A tyrosine set among acidic residues, in a loop just ahead of a helix, is the most distinctive feature of this site on a two-component response regulator from Sandaracinus amylolyticus. The binder is a nanobody of 121 residues. All structures and effects on binding here are computed rather than measured, and reflect how a structure prediction model judges the interface.

Target sequence: MARLLVAEDYDDFRELLADYLRARGHDVIEARNGAEAVEAARLEHPDAIVMDLMMPVRDGASATRELKSSSATRGIPVVAVTAAAPRGVPAQEICPGCDALVAKPVDFGTLLGTLASLLRS

Starting nanobody sequence: QVQLVESGGGLVQAGGSLRLSCAASGFIFEGDILYWYRQAPGKEREWVAAIITGDGFTRYADSVKGRFTISRDNAKNTVYLQMNSLKPEDTAVYYCNVEEWTASDRRVKYWGQGTQVTVSA

The two are predicted to dock like this:
């Protein structure tokens, strides 16, 4: 249905999430850190990005800032995944430029619904 | 406090079967991801299988695909690993693992003590 980029540093979780999304008909591109995520977004033009905020080498907030600063990639919706999503705090305070937040531990149904909503816009 | 107890290991001849159990206390499986890992002597711990306990989605390492089946019994708060067509290469200590996230976005892993599986030629 869509081409998704998944950026997550923990191989076991990233591969599980990717296969979960593939089972729902998506094409999934995997990135292990924020630097790989930016590069993949530029080269592969995904329809949406699932971005873990806490990654080594380059974190997800920094990666999102770069993606949103470029006309080539700023239109790609970004769903941030984070455990640090305090109640009532807007996404812009945690991840400037992110289009949605999904709290850890990830509810895969919530993630799917969030992606569907962003892809319909 | 979270505790995981693995059981069901033992000595079996090649071609045989064993069923491992991972019983949880201190929390109830409600959509958590439970992983099975194994560690052979002198080797690094390797991932074997995973289940999303909420919707039952499963994933297996290529080395065990078609031979191992992961399942759950939510009423007993237990996850099983059915191991068929065992090979000497499956000899290892088997661990179950559940991840939890702190408010500061730190991944916390809960491990059991492990259960020994020995497959004789």
């Amino acid at each position: 249905m869509a081409r998704l980029l998944v950026a997550e540093d923990y191989d076991d979780f990233r591969e599980l999430l990717a296969d979960y999304l593939r089972a729902r008909g998506h094409d999934v591109i995997e990135a292990r850190n924020g630097a790989e995520a930016v590069e993949a977004a530029r080269l592969e033009h995904p329809d949406a990005i699932v971005m873990d905020l806490m990654m080594p080498v380059r974190d997800g907030a920094s990666a999102t800032r770069e993606l949103k600063s470029s006309s080539a990639t700023r239109g790609i919706p970004v769903v941030a995944v984070t455990a640090a999503a305090p109640r009532g705090v807007p996404a812009q305070e945690i991840c400037p430029g992110c289009d949605a937040l999904v709290a850890k531990p990830v509810d895969f149904g919530t993630l799917l619904g969030t992606l569907a909503s962003l892809l319909r816009s | 406090q979270v505790q995981l107890v693995e059981s069901g290991g033992g000595l079996v001849q090649a071609g045989g079967s064993l069923r491992l159990s991972c019983a949880a206390s201190g929390f109830i499986f409600e959509g958590d991801i439970l992983y099975w890992y194994r560690q052979a002597p002198g080797k690094e711990r390797e991932w074997v299988a995973a289940i999303i306990t909420g919707d039952g989605f499963t994933r297996y390492a290529d080395s065990v695909k078609g031979r191992f089946t992961i399942s759950r019994d939510n009423a007993k708060n237990t996850v099983y690993l059915q191991m068929n067509s065992l090979k000497p290469e499956d000899t290892a200590v088997y661990y179950c693992n559940v991840e939890e996230w702190t408010a500061s976005d730190r991944r916390v892993k809960y491990w059991g003590q492990g259960t020994q599986v020995t497959v004789s030629a």

Numbering is sequential along each chain and follows no antibody scheme. The tyrosine, target Y10, initially meets binder Y37 in the framework and E99, R107 and K109 in CDR3. The adjoining target helix presents D12 to binder Y35, Y37 and W47, while its later turns, from E15 to R24, face mainly CDR2. Binder W101 and D105, in CDR3, reach the target loops around A83 and K104. Each variant is built on, and compared with, the parent sequence, meaning the best design at that point.

## Variant 1: K109Q

On a quick pass, K109Q seems neutral for predicted binding. In CDR3, binder K109 lies against target Y10 and hydrogen-bonds to it, whereas the glutamine makes no consistent contact. The hydrogen bond from binder E99 to that tyrosine also disappears. These interactions apparently add little in this setting, and the parent sequence is unchanged.

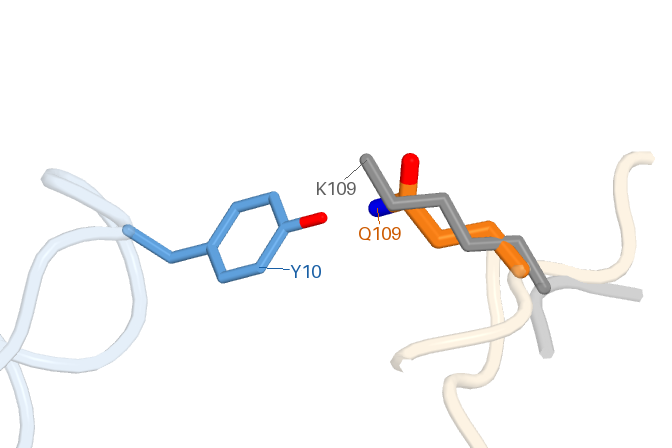
Binder mutation K109Q beside target Y10, with the old side chain in gray, the new one in orange and the target residue in blue. Each close-up shows one of several predicted models, with close polar atoms joined by dashes; some don't hold up in repeat predictions, and the text doesn't count them.

## Variant 2: I52V, E99Q and K109Q

All told, the variant with I52V, E99Q and K109Q is predicted to bind the target more strongly. In CDR2, the smaller V52 keeps contact with target L16 and F108 but gives up Y20. In CDR3, Q99 retains the packing and hydrogen bond with target Y10, which binder Q109 only grazes. Binder R107 loses its salt bridge to target E8.

Removing a negative charge near an acidic target loop could be favorable, but neither E99Q nor I52V is tested alone, so the gain cannot be assigned. All three mutations enter the parent sequence.

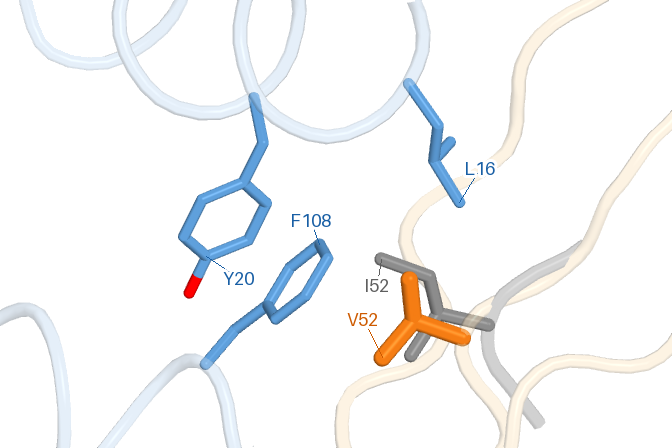
Binder mutation I52V with target L16, Y20 and F108.

## Variant 3: Y35N, R59N and W101R

Put simply, Y35N, R59N and W101R together are expected to make this binder stick far less tightly. In the parent sequence, Y35 of CDR1 rests on target D12, R59 of CDR2 pairs with target E15 and D19, and W101 of CDR3 covers target A83, K104 and P105. The variant cannot be placed reliably on the target. With every CDR altered at once, no single mutation can be blamed, and none is kept.

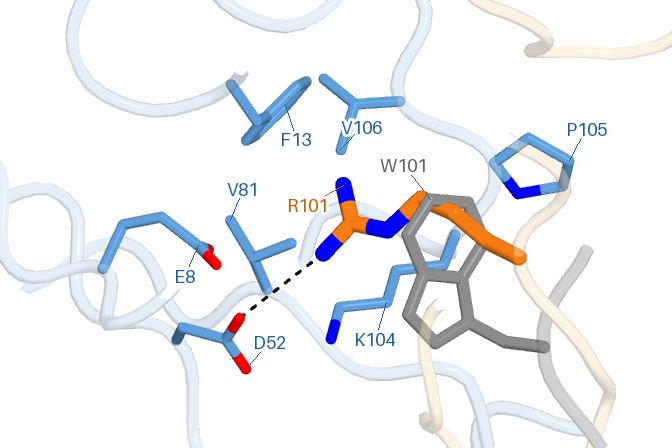
Binder mutation W101R with target E8, F13, D52, V81, K104, P105 and V106.

## Variant 4: R59L

At first look, R59L seems to hurt predicted binding. The CDR2 arginine lies along target E15, L16 and D19 and forms salt bridges with both acids. Leucine still touches L16 and D19 but has no charge to offer them. Elsewhere, binder W101 and D55 gain packing, while Y37 loses its hydrogen bond to target Y10 and its packing against target D12. The missing salt bridges are a likely cause, and R59 stays.

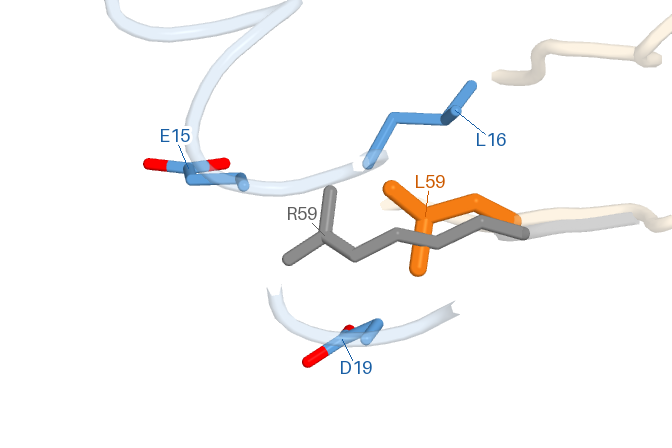
Binder mutation R59L with target E15, L16 and D19.

## Variant 5: R59I

Overall, the R59I variant is computed to bind more weakly. Like leucine, isoleucine reaches target L16 and D19 without the salt bridges, and binder Y37 again loses its hydrogen bond to target Y10. New contacts from binder W101 to target Y10 and F13 do not compensate. The agreement between these hydrophobic replacements suggests that this acidic helix face prefers a positive partner. The parent sequence keeps its arginine.

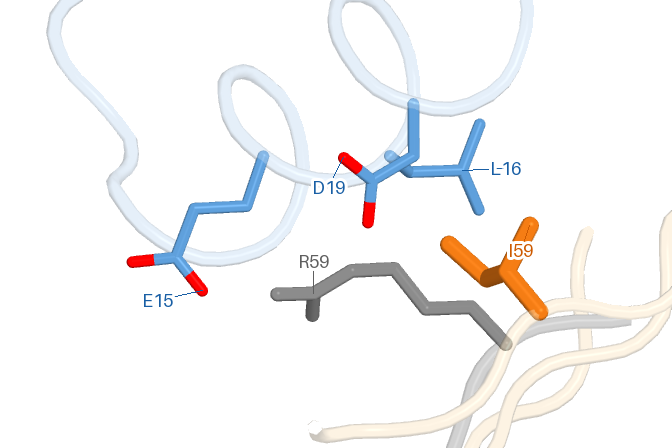
Binder mutation R59I with target E15, L16 and D19.

## Variant 6: Q99P

In simple terms, Q99P is predicted to make the binder hold on much less tightly. Binder Q99, early in CDR3, lies against target Y10 and hydrogen-bonds to it, while proline has no lasting contact with the target. Proline also lacks a backbone amide hydrogen and restricts the chain, so it may disturb the base of the loop. The mutation is discarded.

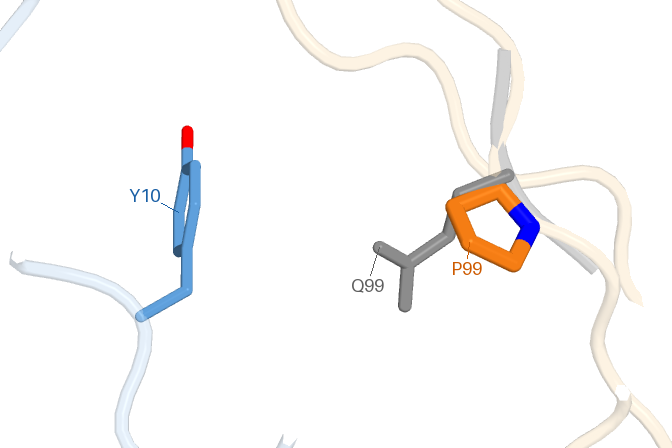
Binder mutation Q99P with target Y10.

## Variant 7: I33T

A quick assessment of I33T suggests little change in predicted binding. In CDR1, isoleucine touches a hydrophobic patch formed by target F13, L16 and F108, of which the smaller, more polar threonine reaches only L16. Binder D32 gains contact with target P105, and binder D55 loses its salt bridge to target R24. The position seems more tolerant than its contacts imply, but without a gain the parent sequence retains I33.

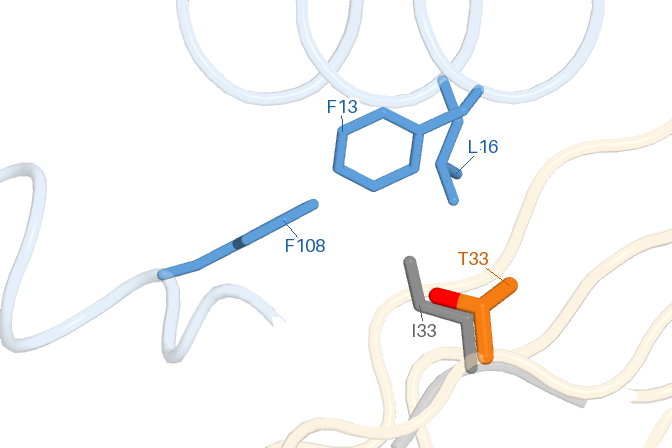
Binder mutation I33T with target F13, L16 and F108.

## Variant 8: F57P

All told, the F57P variant is modelled as binding far more weakly. The CDR2 phenylalanine spreads across target L16, D19, Y20 and A23, on successive turns of the helix. With proline, no dependable bound arrangement emerges. Loss of the broad aromatic surface, distortion of the binder backbone or both could be responsible, and F57 is retained.

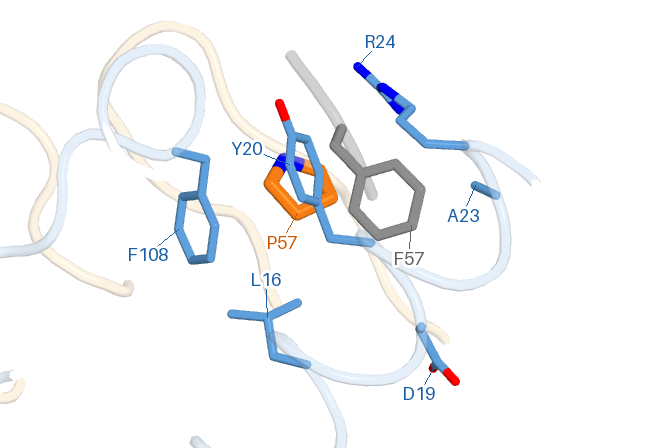
Binder mutation F57P with target L16, D19, Y20, A23, R24 and F108.

## Variant 9: D32S

Put simply, D32S is predicted to make this binder stick more tightly. The CDR1 aspartate only brushes target P105, and serine makes no persistent contact, so direct contacts do not explain the gain. One possibility is that shedding a negative charge suits a site rich in acidic residues. D32S joins the parent sequence.

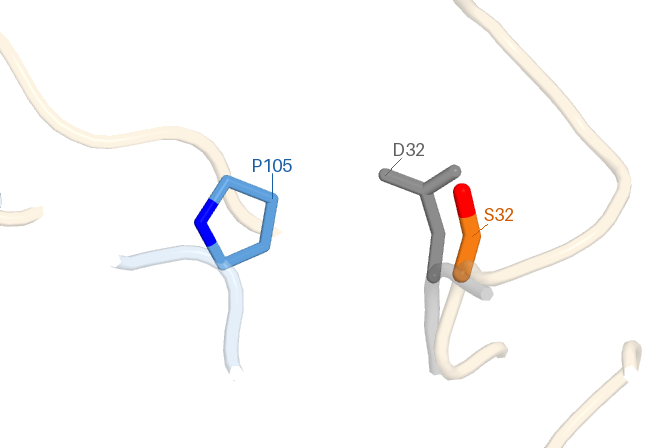
Binder mutation D32S with target P105.

## Variant 10: Y35K, D105W and Q109H

On a quick pass, Y35K, D105W and Q109H together seem to hurt predicted binding severely. In the parent sequence, binder D105 of CDR3 nestles against target M54, hydrogen-bonds to target T82 and the A83 backbone, and pairs with target K104. Binder Y35 meets target D12, and binder Q109 skims target Y10.

The variant has no trustworthy placement. A bulky tryptophan could hardly reproduce the aspartate's polar network, but the accompanying mutations prevent a separate verdict on it. None is carried forward.

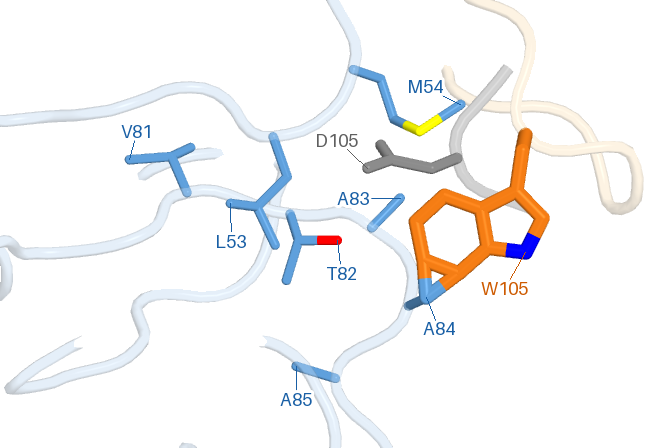
Binder mutation D105W with target L53, M54 and V81 through A85.

## Variant 11: D105E

On balance, the D105E variant is expected to bind more weakly. Glutamate preserves the packing, the hydrogen bonds to target T82 and A83, and the salt bridge to target K104. It also remains near the like-charged target D52. The contacts therefore do not account for the decline, although the longer side chain may fit this space less comfortably. Binder D105 stays.

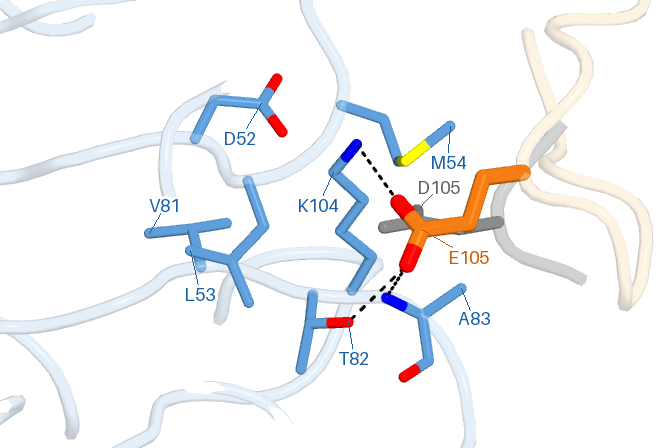
Binder mutation D105E with target residues including D52, M54, T82, A83 and K104.

## Variant 12: G54K

In short, G54K is computed to make the binder grip the target more tightly. The CDR2 glycine has no stable target contact, whereas lysine reaches target D107 and forms a salt bridge. Binder R107 also gains a salt bridge, to target D9. A long, positive side chain appears to recruit an acidic loop residue without sacrificing an existing contact at this position. G54K is added to the parent sequence.

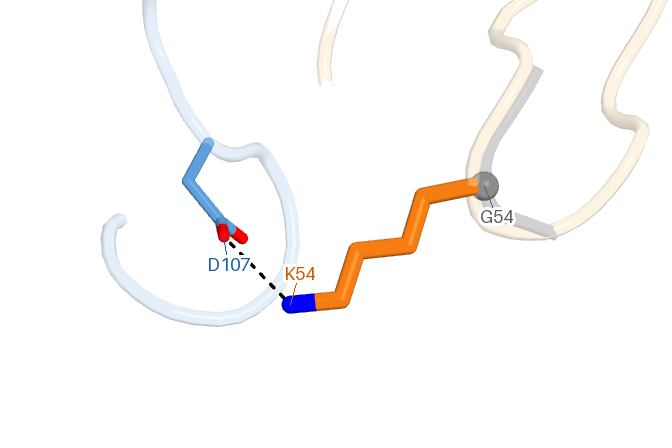
Binder mutation G54K with target D107.

## Variant 13: F57L

At first look, F57L seems to damage predicted binding greatly. In the current parent sequence, the CDR2 phenylalanine lies over target L16, D19 and Y20, but the leucine variant yields no reliable complex. Leucine is hydrophobic and lacks proline's backbone restrictions, which suggests that the size and flat shape of the ring matter beyond hydrophobicity alone. F57 remains in place.

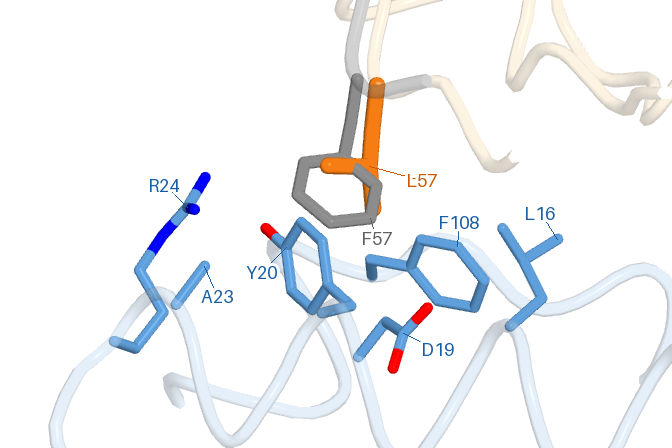
Binder mutation F57L with target L16, D19, Y20, A23, R24 and F108.

## Variant 14: F57H, R107I and Q109L

Taken as a whole, the variant with F57H, R107I and Q109L is predicted to bind far more weakly. Histidine substitutes a smaller, more polar ring for the one covering target L16, D19 and Y20. Isoleucine removes the charge of binder R107, which in this parent sequence pairs with both target E8 and D9. Binder Q109 has only a glancing contact with target Y10 to lose. The variant's position on the target is uncertain, the effects cannot be separated, and all three mutations are dropped.

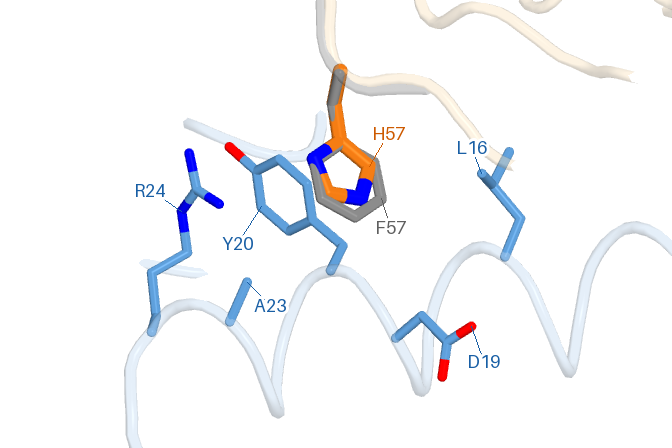
Binder mutation F57H, with the variant laid onto the earlier design's pose, beside target L16, D19, Y20, A23 and R24.

## Variant 15: Y35S

Put simply, Y35S is expected to make this binder stick much less tightly. The CDR1 tyrosine rests against target D12, while the short serine makes no regular contact. Framework residues Y37 and W47 also lose their packing against that aspartate, and Y37 loses its hydrogen bond to target Y10. A new salt bridge from binder R107 to target D12 does not rescue the variant. Y35 probably supports this whole aromatic cluster, and it is retained.

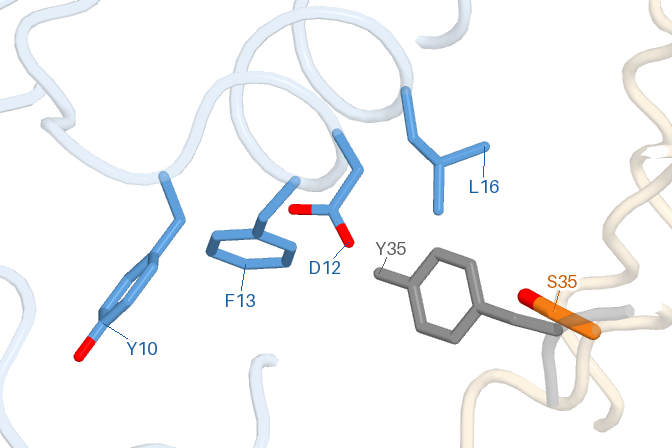
Binder mutation Y35S with target Y10, D12, F13 and L16.

## Variant 16: W101Q

A quick assessment of W101Q points to a large loss of predicted binding. The CDR3 tryptophan spans target A83, K104 and P105, whereas glutamine touches only K104. Binder D105 loses packing against target T82, and binder R107 now pairs with target D52 while approaching the like-charged target K104. The broad indole ring may both cover these target loops and help position its CDR3 neighbors. The mutation is not kept.

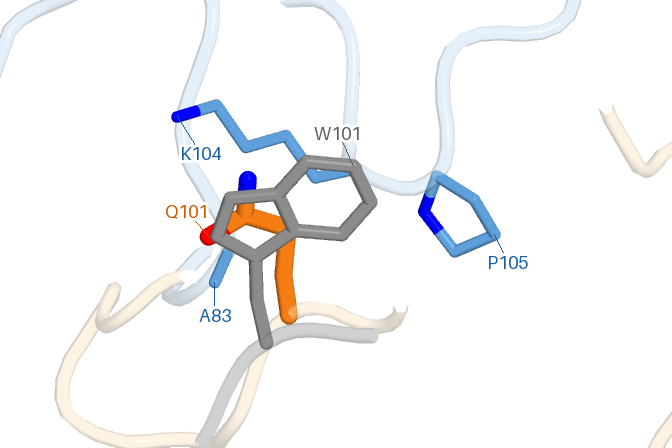
Binder mutation W101Q with target A83, K104 and P105.

## Variant 17: R107F

All told, the R107F variant is computed to bind far more weakly. Phenylalanine preserves this CDR3 position's packing against target Y10 but cannot form the salt bridges to target E8 and D9. The nanobody shifts, so that binder Y37 and Q99 no longer hydrogen-bond to target Y10 and binder W47 leaves target D12. The arginine's charge plausibly helps align the binder on the acidic loop. The parent sequence is unchanged.

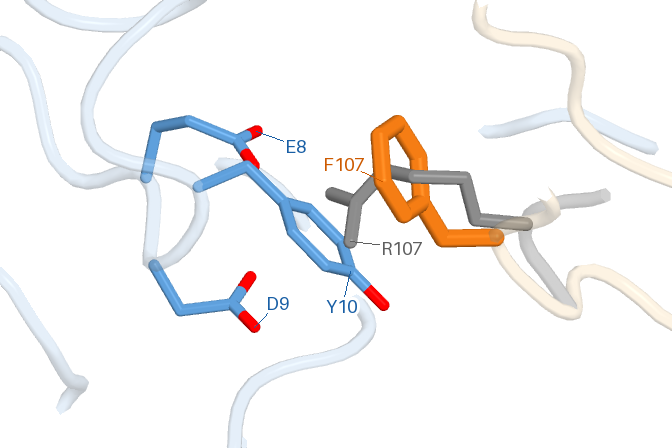
Binder mutation R107F with target E8, D9 and Y10.

## The resulting design

The best design overall is variant 12, which carries D32S, I52V, G54K, E99Q and K109Q. It is predicted to bind far better than the starting nanobody, and its interface is modelled with confidence.

Final nanobody sequence: QVQLVESGGGLVQAGGSLRLSCAASGFIFEGSILYWYRQAPGKEREWVAAIVTKDGFTRYADSVKGRFTISRDNAKNTVYLQMNSLKPEDTAVYYCNVQEWTASDRRVQYWGQGTQVTVSA

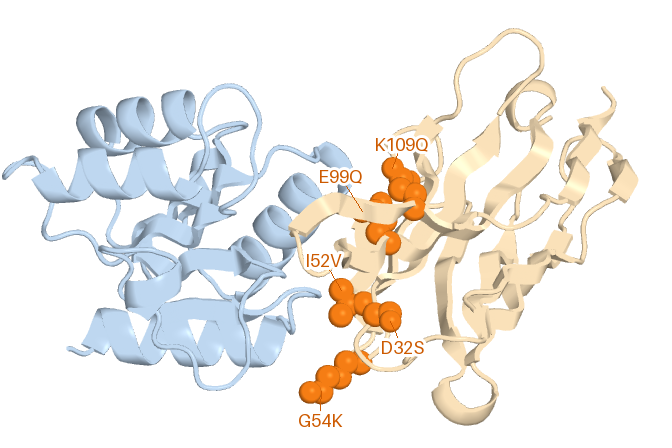
The whole final complex, with the target in pale blue, the binder in pale orange and the side chains that differ from the start as orange spheres.

## What the predictions favor

The predictions favor long, positive side chains opposite the target's acidic residues: binder R59 at target E15 and D19, binder R107 at target E8 and D9, and binder K54 at target D107. Neutral serine is also preferred to aspartate at binder position 32. The local exception is binder D105, where a short acidic side chain meets target T82, A83 and K104, and even glutamate fares worse.

Aromatic side chains appear to carry much of the packing, with binder F57 on the helix around target L16 and Y20, binder W101 over target A83, K104 and P105, and binder Y35 at target D12, alongside the unmutated framework residues Y37 and W47. At binder position 99, glutamine supplies an uncharged hydrogen-bonding partner for target Y10. There is more latitude at binder positions 33 and 109, which tolerate threonine and glutamine, respectively.

The changes to avoid, on these predictions, are hydrophobic replacements for the binder's interface arginines, smaller nonaromatic residues at positions 35, 57 and 101, a longer side chain at 105, and proline at 57 or 99.